Biochemist: An arginine on one target helix is met by a pair of antibody glutamates. The target is a DUF6471 domain-containing protein from Pseudomonadota: MTGIEWSERAKALLKAELKRRNVGYRELAEKLTAMGIPETERNIANKISRGGFTAAFLLQCLSAIDCHTLRLSDG

The starting antibody Fv is: VH: QVQLVQSGAEVKKPGSSVKVSCKASGYTFDDYHMHWVRQAPGQGLEWMGIIYIYTGLTYYNQRFKGRVTITADESTSTAYMELSSLRSEDTAVYYCARGEREELNLDYWGQGTLVTVSS VL: DIVMTQTPLSLSVTPGQPASISCRSSQSLLNEDGNTYLHWYLQKPGQSPQLLIYKVSNRFSGVPDRFSGSGSGTDFTLKISRVEAEDVGVYYCMQFTAMPPTFGQGTKLEIK

The two are predicted to dock like this:
């Protein structure tokens, strides 16, 4: 699997967890900022669309939506 | 026309609480955030906290740890800031300011509310 | 907290002359998204603060083009090309790249 394919997989996993919880990018940006990590809806959308975001960003997002486990094999 | 109209001046004793209101008009209330900023006499601006009207989430400056509560009532387009356990150094003008979601600036400000804390 | 330091703290300017106010932050204000959330406000005597410049160099609606902002990283400047009597007051820089948002201590502009 290429680096690009891994980036697309990470994007898909994050989007799936957001979708499961019905959390849009505006709400995510507000949750992150309320945790002390300033964000905007536009920046979240750009970051997710490009993929290749940092592991730290992924963990911050999962924490913001109370996602405590992530299944890597079920996409 | 965007307007933020704050409640009137208050005189308080040490140890009490104050609740300042900020009524918004001329825009969709939950499309923006609301900040609270204070200014002691002859001093600069000090950021107190923010409420994200859309989600109801808040973040407070740690300097006020546990003494500040910010709320909003969407039905009246009004935000509130409550400061408890007042001390004389809390004497200040308290401002509400509208926060733009994407630029993160404070684009419109209320007229300010003077809170005087004296024994 | 990011400390914002303004210089000078006070200046006196002859009408029609330029003015320049510096704002320095204790760490870079460049966000990973490429934005620098550094804003300038003016508080005229007896009034609430008003937004002048946002994100370093963008003039807010209704702000005259004699006001301009520049800078990057930790060093920022507000310039007034020709000071007018209505420009008197205290100028504040503010950052929102990090929580909590913080203000500079203010620069008082007076007319000589």
């Amino acid at each position: 699997m290429t680096g690009i394919e891994w980036s697309e997989r990470a994007k898909a996993l994050l989007k799936a967890e957001l979708k499961r919880r019905n959390v849009g990018y505006r709400e995510l940006a507000e949750k992150l900022t309320a945790m002390g990590i300033p964000e905007t809806e536009r920046n979240i959308a750009n970051k997710i669309s490009r993929g290749g975001f940092t592991a730290a960003f992924l963990l911050q997002c999962l924490s913001a939506i109370d996602c405590h486990t992530l299944r890597l094999s079920d996409g | 026309q965007v307007q933020l109209v704050q409640s009137g001046a208050e005189v308080k004793k040490p140890g009490s609480s104050v609740k300042v209101s900020c009524k918004a008009s001329g825009y969709t209330f939950d499309d923006y955030h609301m900040h609270w900023v204070r200014q002691a006499p002859g001093q600069g601006l000090e950021w107190m906290g923010i409420i994200y009207i859309y989600t109801g989430l808040t973040y407070y400056n740690q300097r006020f740890k546990g003494r500040v509560t910010i709320t909003a009532d969407e039905s009246t387009s009004t935000a509130y800031m409550e400061l408890s356990s007042l001390r004389s150094e809390d004497t200040a003008v308290y401002y509400c300011a509208r926060g733009e979601r994407e630029e993160l600036n404070l684009d419109y400000w209320g007229q300010g509310t003077l809170v005087t804390v004296s024994s | 907290d990011i400390v914002m330091t303004q210089t000078p703290l006070s200046l006196s300017v002859t009408p029609g002359q330029p003015a320049s106010i510096s704002c320095r932050s204790s760490q870079s204000l460049l966000n990973e998204d490429g934005n620098t959330y550094l804003h300038w406000y003016l508080q005229k005597p007896g009034q609430s603060p008003q937004l002048l410049i946002y994100k370093v160099s963008n003039r807010f609606s209704g702000v005259p083009d004699r006001f301009s902002g520049s800078g990057s990283g930790t060093d920022f400047t507000l310039k007034i090309s020709r000071v007018e009597a209505e420009d008197v007051g205290v100028y504040y820089c503010m950052q929102f790249t990090a929580m909590p948002p913080t203000f500079g201590q203010g620069t008082k502009l007076e007319i000589k």

Structural biologist: That is Arg42. All structures and binding effects here come from prediction, not laboratory measurement. Numbering is sequential along each chain; HC and LC mark the antibody's heavy and light chains, and unprefixed residues are the target's.

Biochemist: What do HC p.Tyr54Phe and HC p.Leu57Met do in CDR-H2?

Structural biologist: Predicted affinity decreases. Phenylalanine still rests against Arg26 and Glu30, and methionine against Lys31 and Ala34, so the contacts don't explain the loss.

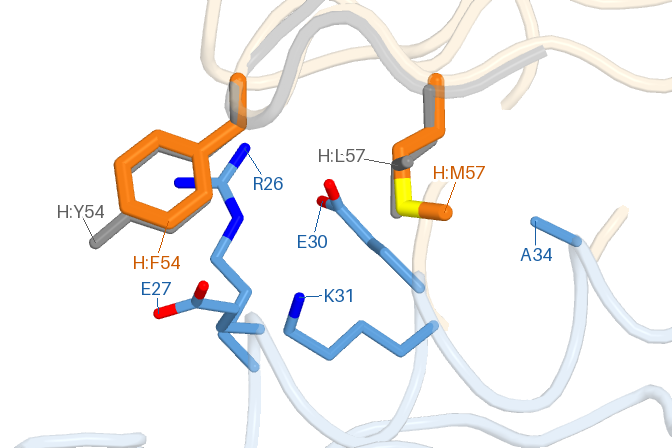
HC p.Tyr54Phe and HC p.Leu57Met near Arg26, Glu30 and Lys31, with old side chains gray, new ones orange and target residues blue. Throughout, dashed lines are the polar contacts of just the one model drawn; the text counts only contacts that most of the models share.

Biochemist: And HC p.Tyr54Gln with HC p.Thr55Met?

Structural biologist: This mutant is predicted to bind more weakly. Glutamine hydrogen-bonds to Arg26, but both positions lose Glu30, as does HC His33. Giving up threonine's hydrogen bonds to that glutamate may contribute.

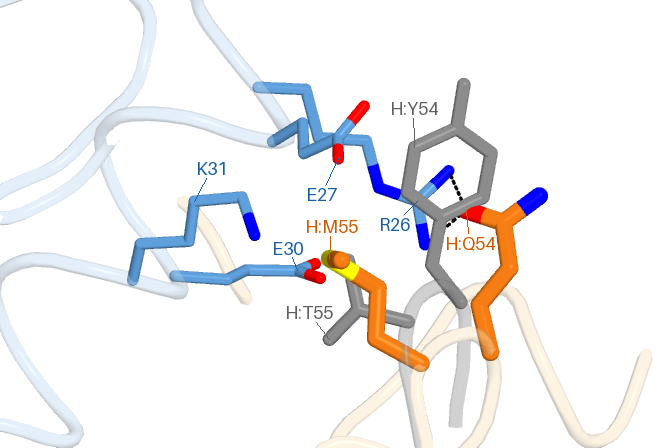
HC p.Tyr54Gln and HC p.Thr55Met beside Arg26, Glu27 and Glu30.

Biochemist: What about HC p.Tyr54Gly with LC p.Lys55Ala?

Structural biologist: Predicted affinity is about unchanged. The ring's contacts disappear, along with HC Asp31's salt bridge to Arg26. Possibly compensating, HC Arg101 pairs with Glu30 and a positive charge near Arg42 is removed.

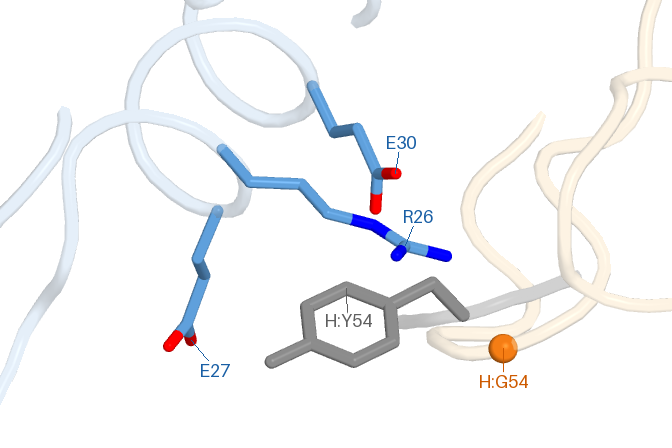
HC p.Tyr54Gly beside Arg26, Glu27 and Glu30.

Biochemist: HC p.Tyr59Gln, HC p.Glu102Thr and LC p.Met99Asn?

Structural biologist: Predicted affinity decreases sharply, and no reliable complex emerges. The CDR-H3 glutamate normally pairs with Arg42 and hydrogen-bonds to Thr40 and nearby backbone, while the other two cover Gly36. Any of these losses could matter.

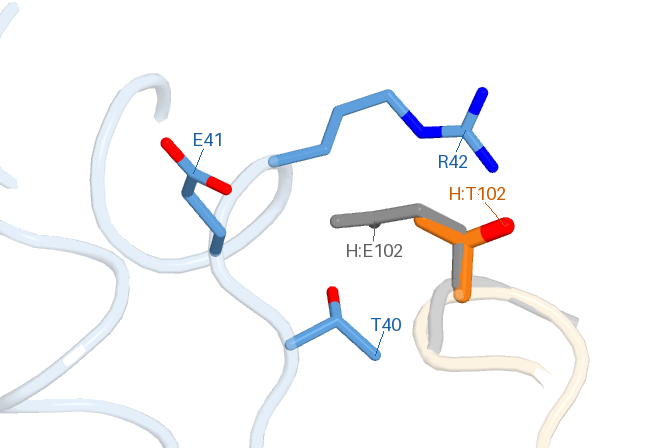
HC p.Glu102Thr with Thr40, Glu41 and Arg42.

Biochemist: How about HC p.Leu57Asn, HC p.Glu102Asp and LC p.Asp33Phe?

Structural biologist: That is a far poorer predicted binder, with uncertain placement. Aspartate may not reach the glutamate's partners, and phenylalanine cannot keep the side-chain hydrogen bond to Asn43, but no mutation is isolated.

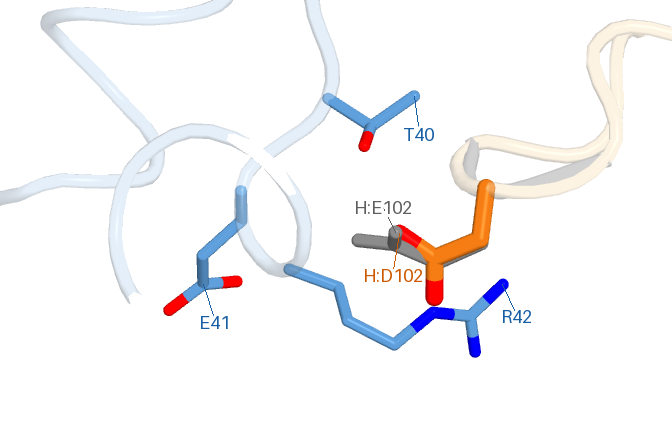
HC p.Glu102Asp overlaid on the incumbent's pose, near Thr40 and Arg42.

Biochemist: HC p.Leu57Ile with LC p.Ala98Gly?

Structural biologist: It is predicted to bind more weakly. Isoleucine keeps Lys31, but it and HC Tyr52 lose Ala34, and HC Thr55 loosens on Glu30; perhaps the altered branching disturbs the loop. LC position 98 only grazes Pro38 either way.

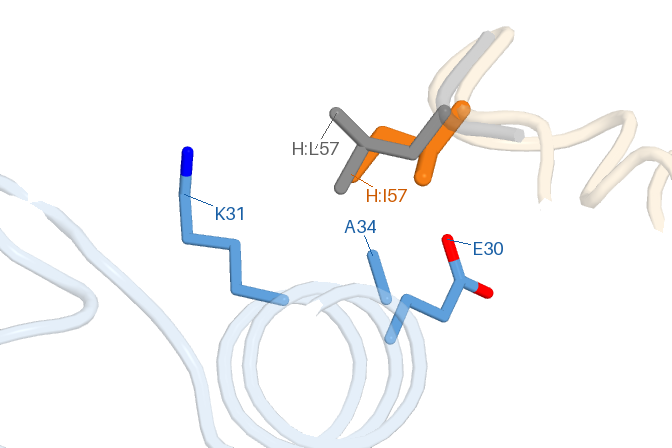
HC p.Leu57Ile beside Glu30, Lys31 and Ala34.

Biochemist: What follows from HC p.Asp31Gly and HC p.Tyr54Ser?

Structural biologist: Predicted affinity decreases. Serine hydrogen-bonds to Glu30, but Arg26 loses both its salt bridge and the neighboring ring. The earlier glycine mutant tolerates similar losses, so its compensating charge changes may be the difference.

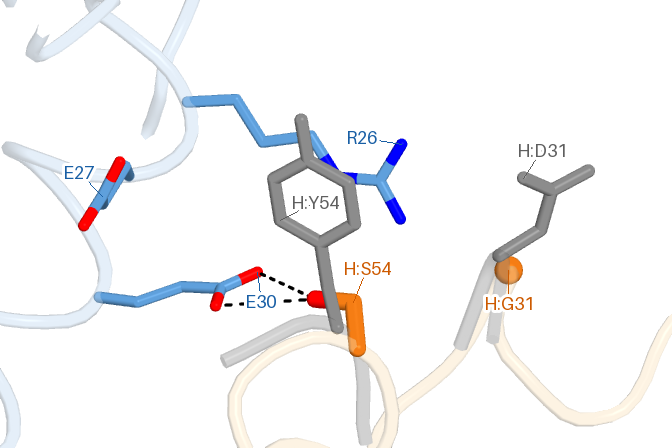
HC p.Asp31Gly and HC p.Tyr54Ser near Arg26 and Glu30.

Biochemist: And HC p.Arg101Lys with LC p.Lys55Arg?

Structural biologist: This is a comparable predicted binder, and it isn't kept. The new lysine still touches Arg26, close like-charge approaches to Arg26 and Arg42 ease, and LC Asp33 pairs with Lys47 while nearing Glu39, all without evident net benefit.

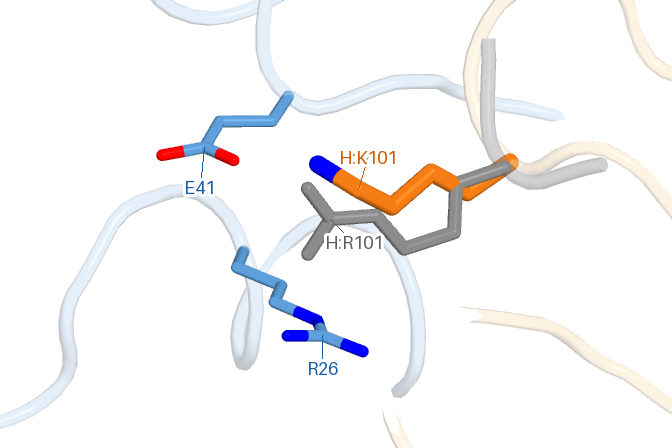
HC p.Arg101Lys with Arg26 and Glu41.

Biochemist: HC p.Leu57His with LC p.Met99Arg?

Structural biologist: The mutant is predicted to bind far more weakly and cannot be placed reliably. Leucine against Lys31 and Ala34, and methionine against Gly36 and Pro38, offer nonpolar surfaces that polar replacements probably mimic badly.

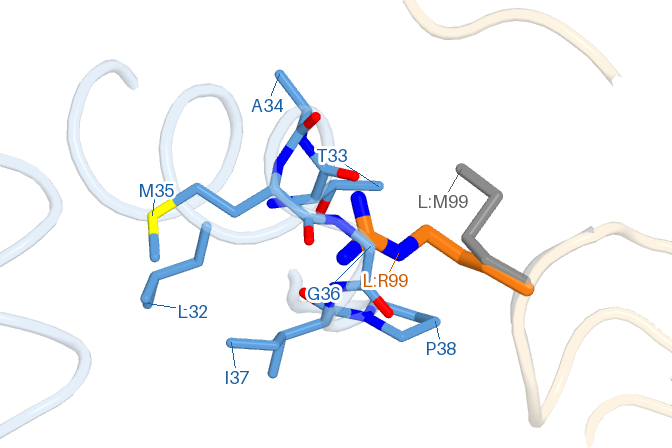
LC p.Met99Arg overlaid on the incumbent's pose, near Gly36 and Pro38.

Biochemist: What of HC p.Tyr54Gly, HC p.Leu104Asn and LC p.Tyr37Lys?

Structural biologist: They make a poorer predicted binder. The ring's contacts go, leucine's packing on Thr40 fades, and the LC hydrogen bond to Asn43 disappears. Since this glycine is tolerated in another combination, the other mutations seem likelier causes.

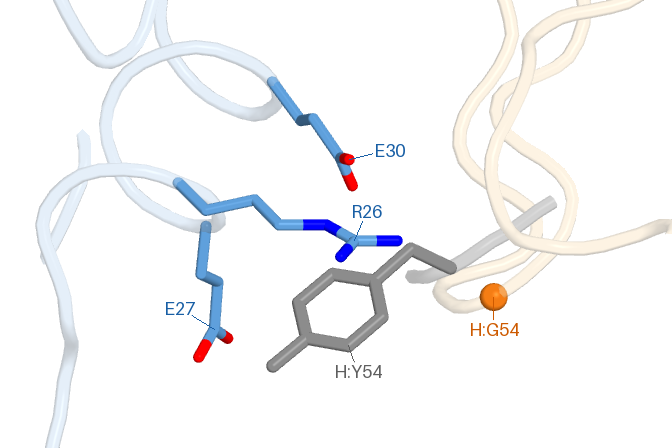
HC p.Tyr54Gly near Arg26, Glu27 and Glu30.

Biochemist: HC p.Thr58His with LC p.Asn35Gln?

Structural biologist: Predicted affinity increases, and this mutant replaces the starting design as incumbent. The positions only skim Ala34 and Asn43, respectively, before and after. LC Asp33 gains a salt bridge to Lys47 but nears Glu39, and LC Met99 leaves Pro38, so the cause is unclear.

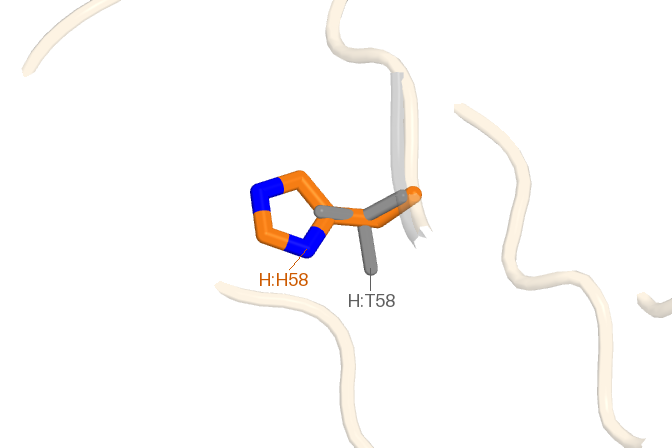
HC p.Thr58His, with no target residue close enough to draw.

Biochemist: How do HC p.Tyr54Glu and HC p.Leu104Ile fare?

Structural biologist: Predicted affinity decreases greatly, leaving no trustworthy arrangement. A carboxylate replacing the ring might repel Glu30, and isoleucine might fit Thr40 less well than leucine.

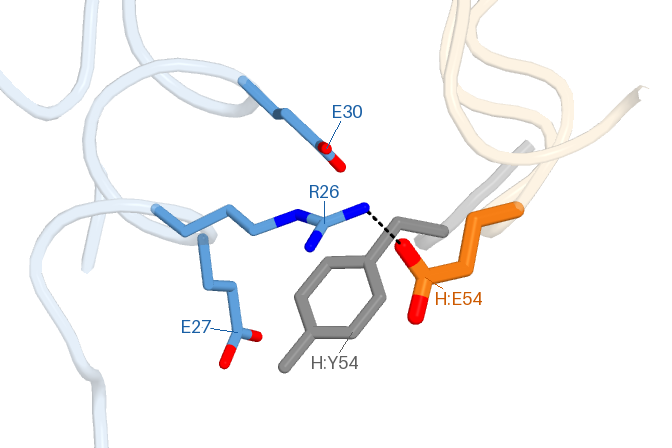
HC p.Tyr54Glu beside Arg26, Glu27 and Glu30.

Biochemist: HC p.Leu57Asp with LC p.Glu32Lys?

Structural biologist: It is a much poorer predicted binder, again without dependable placement. Aspartate puts negative charge where leucine meets Glu30, Lys31 and Ala34, while lysine puts positive charge near Lys47. Both could be repelled.

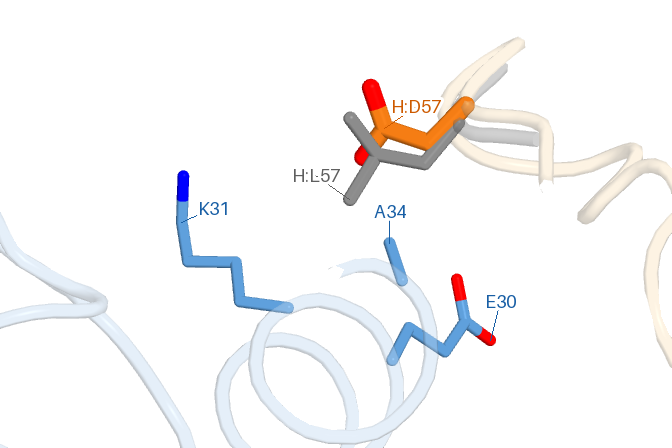
HC p.Leu57Asp overlaid on the incumbent's pose, beside Glu30, Lys31 and Ala34.

Biochemist: And HC p.Asp31Glu, HC p.Leu57Trp and LC p.Asp33Thr?

Structural biologist: This mutant is predicted to bind much more weakly. Both aspartates' salt bridges, to Arg26 and Lys47, vanish, although threonine hydrogen-bonds to Asn43. Tryptophan keeps Lys31 and Ala34, but its bulk may displace HC Thr55, which loses Glu27 and its backbone hydrogen bond to Glu30.

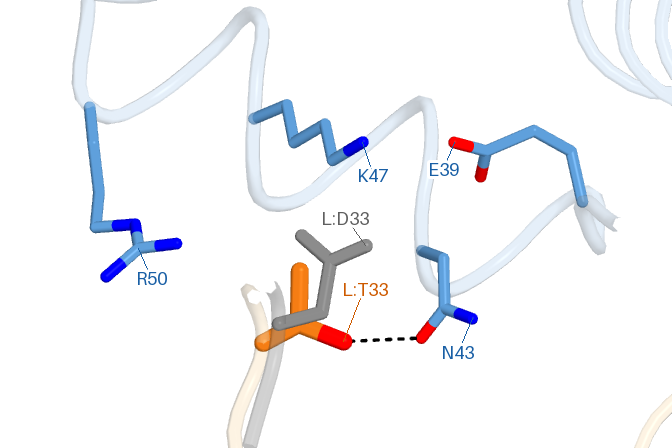
LC p.Asp33Thr with Glu39, Asn43 and Lys47.

Biochemist: What about HC p.Tyr52Leu, LC p.Gln35Asp and LC p.Phe96Leu?

Structural biologist: The mutant is predicted to bind far more tightly and becomes the incumbent. HC Leu52 covers Glu30, Thr33 and Ala34 as tyrosine does, with less bulk. LC Asp35 turns a marginal contact into a hydrogen bond with Asn43. LC Leu96 and LC Met99 settle against Pro38, and HC Tyr59 reaches Met35. This comparison cannot apportion the credit.

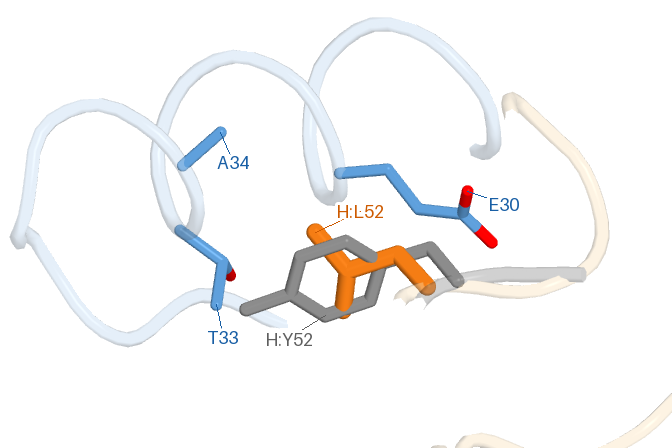
HC p.Tyr52Leu against Glu30, Thr33 and Ala34.

Biochemist: And the reversions HC p.His58Thr and LC p.Leu96Phe?

Structural biologist: Predicted affinity holds about steady, so the incumbent stays. Threonine skims Ala34 like histidine, and phenylalanine now meets Pro38 like leucine. This mutant differs from the start only by HC Leu52 and LC Asp35, suggesting that one or both carry the gain.

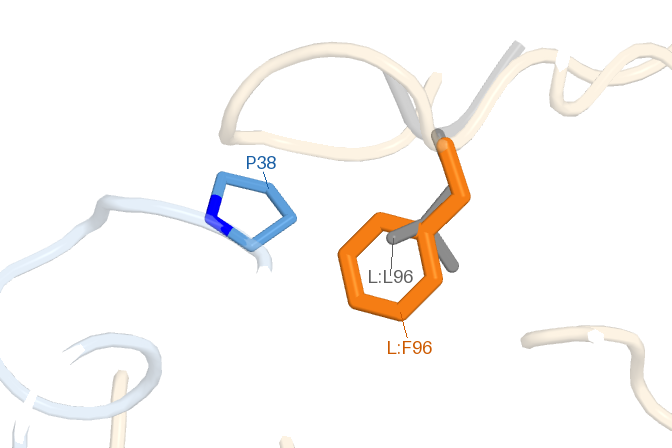
LC p.Leu96Phe beside Pro38.

Biochemist: HC p.Leu52Gly with HC p.Tyr59Thr?

Structural biologist: Predicted affinity decreases. Glycine gives up nearly all of leucine's contact, while threonine trades tyrosine's cover of Ala34, Met35 and Gly36 for hydrogen bonds to the Thr33 and Ala34 backbone. Those apparently cannot replace the lost packing.

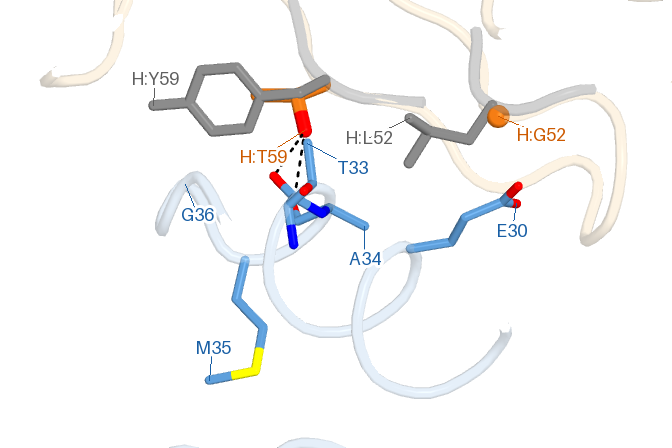
HC p.Leu52Gly and HC p.Tyr59Thr near Glu30, Thr33, Ala34 and Gly36.

Biochemist: HC p.Glu102His with LC p.Glu32Tyr?

Structural biologist: That is a poorer predicted binder. Histidine loses the hydrogen bonds to Thr40 and the Glu41 and Arg42 backbone, and tyrosine leans on Lys47 where glutamate forms a salt bridge. Either missing carboxylate could be responsible.

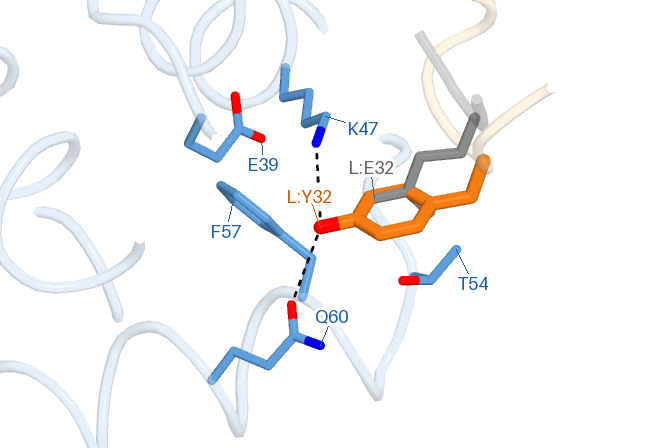
LC p.Glu32Tyr with Glu39, Lys47 and Thr54.

Biochemist: Which design comes out best overall?

Structural biologist: The incumbent, carrying HC p.Tyr52Leu, HC p.Thr58His, LC p.Asn35Asp and LC p.Phe96Leu. It is predicted to bind far more tightly than the start, with a confidently modelled interface: VH: QVQLVQSGAEVKKPGSSVKVSCKASGYTFDDYHMHWVRQAPGQGLEWMGIILIYTGLHYYNQRFKGRVTITADESTSTAYMELSSLRSEDTAVYYCARGEREELNLDYWGQGTLVTVSS VL: DIVMTQTPLSLSVTPGQPASISCRSSQSLLNEDGDTYLHWYLQKPGQSPQLLIYKVSNRFSGVPDRFSGSGSGTDFTLKISRVEAEDVGVYYCMQLTAMPPTFGQGTKLEIK

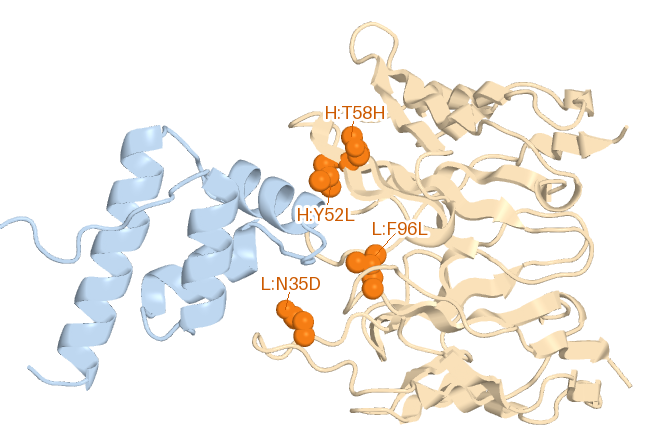
The final complex, with the target pale blue, the binder pale orange and side chains differing from the start as orange spheres.

Biochemist: So what does this target want from a binder?

Structural biologist: The predictions favor nonpolar packing from Glu30 to Pro38, supplied by HC Leu52, HC Leu57, HC Tyr59 and LC Met99, with HC Thr55 hydrogen-bonding to Glu30. Around that they favor acidic side chains: HC Asp31 for Arg26, HC Glu102 for Thr40 and the adjoining backbone, LC Glu32 and LC Asp33 for Lys47, and LC Asp35 for Asn43. HC Glu103 pairs with Arg42 but is never varied.

HC positions 58 and 101 and LC positions 55 and 96 appear more forgiving. The predictions argue against stripping those carboxylates, putting polar groups on the packing surface, or replacing HC Leu57 or HC Glu102 even conservatively, and most mutants lacking HC Tyr54 also suffer. Because the mutations always come in combination, each single-position preference remains an inference.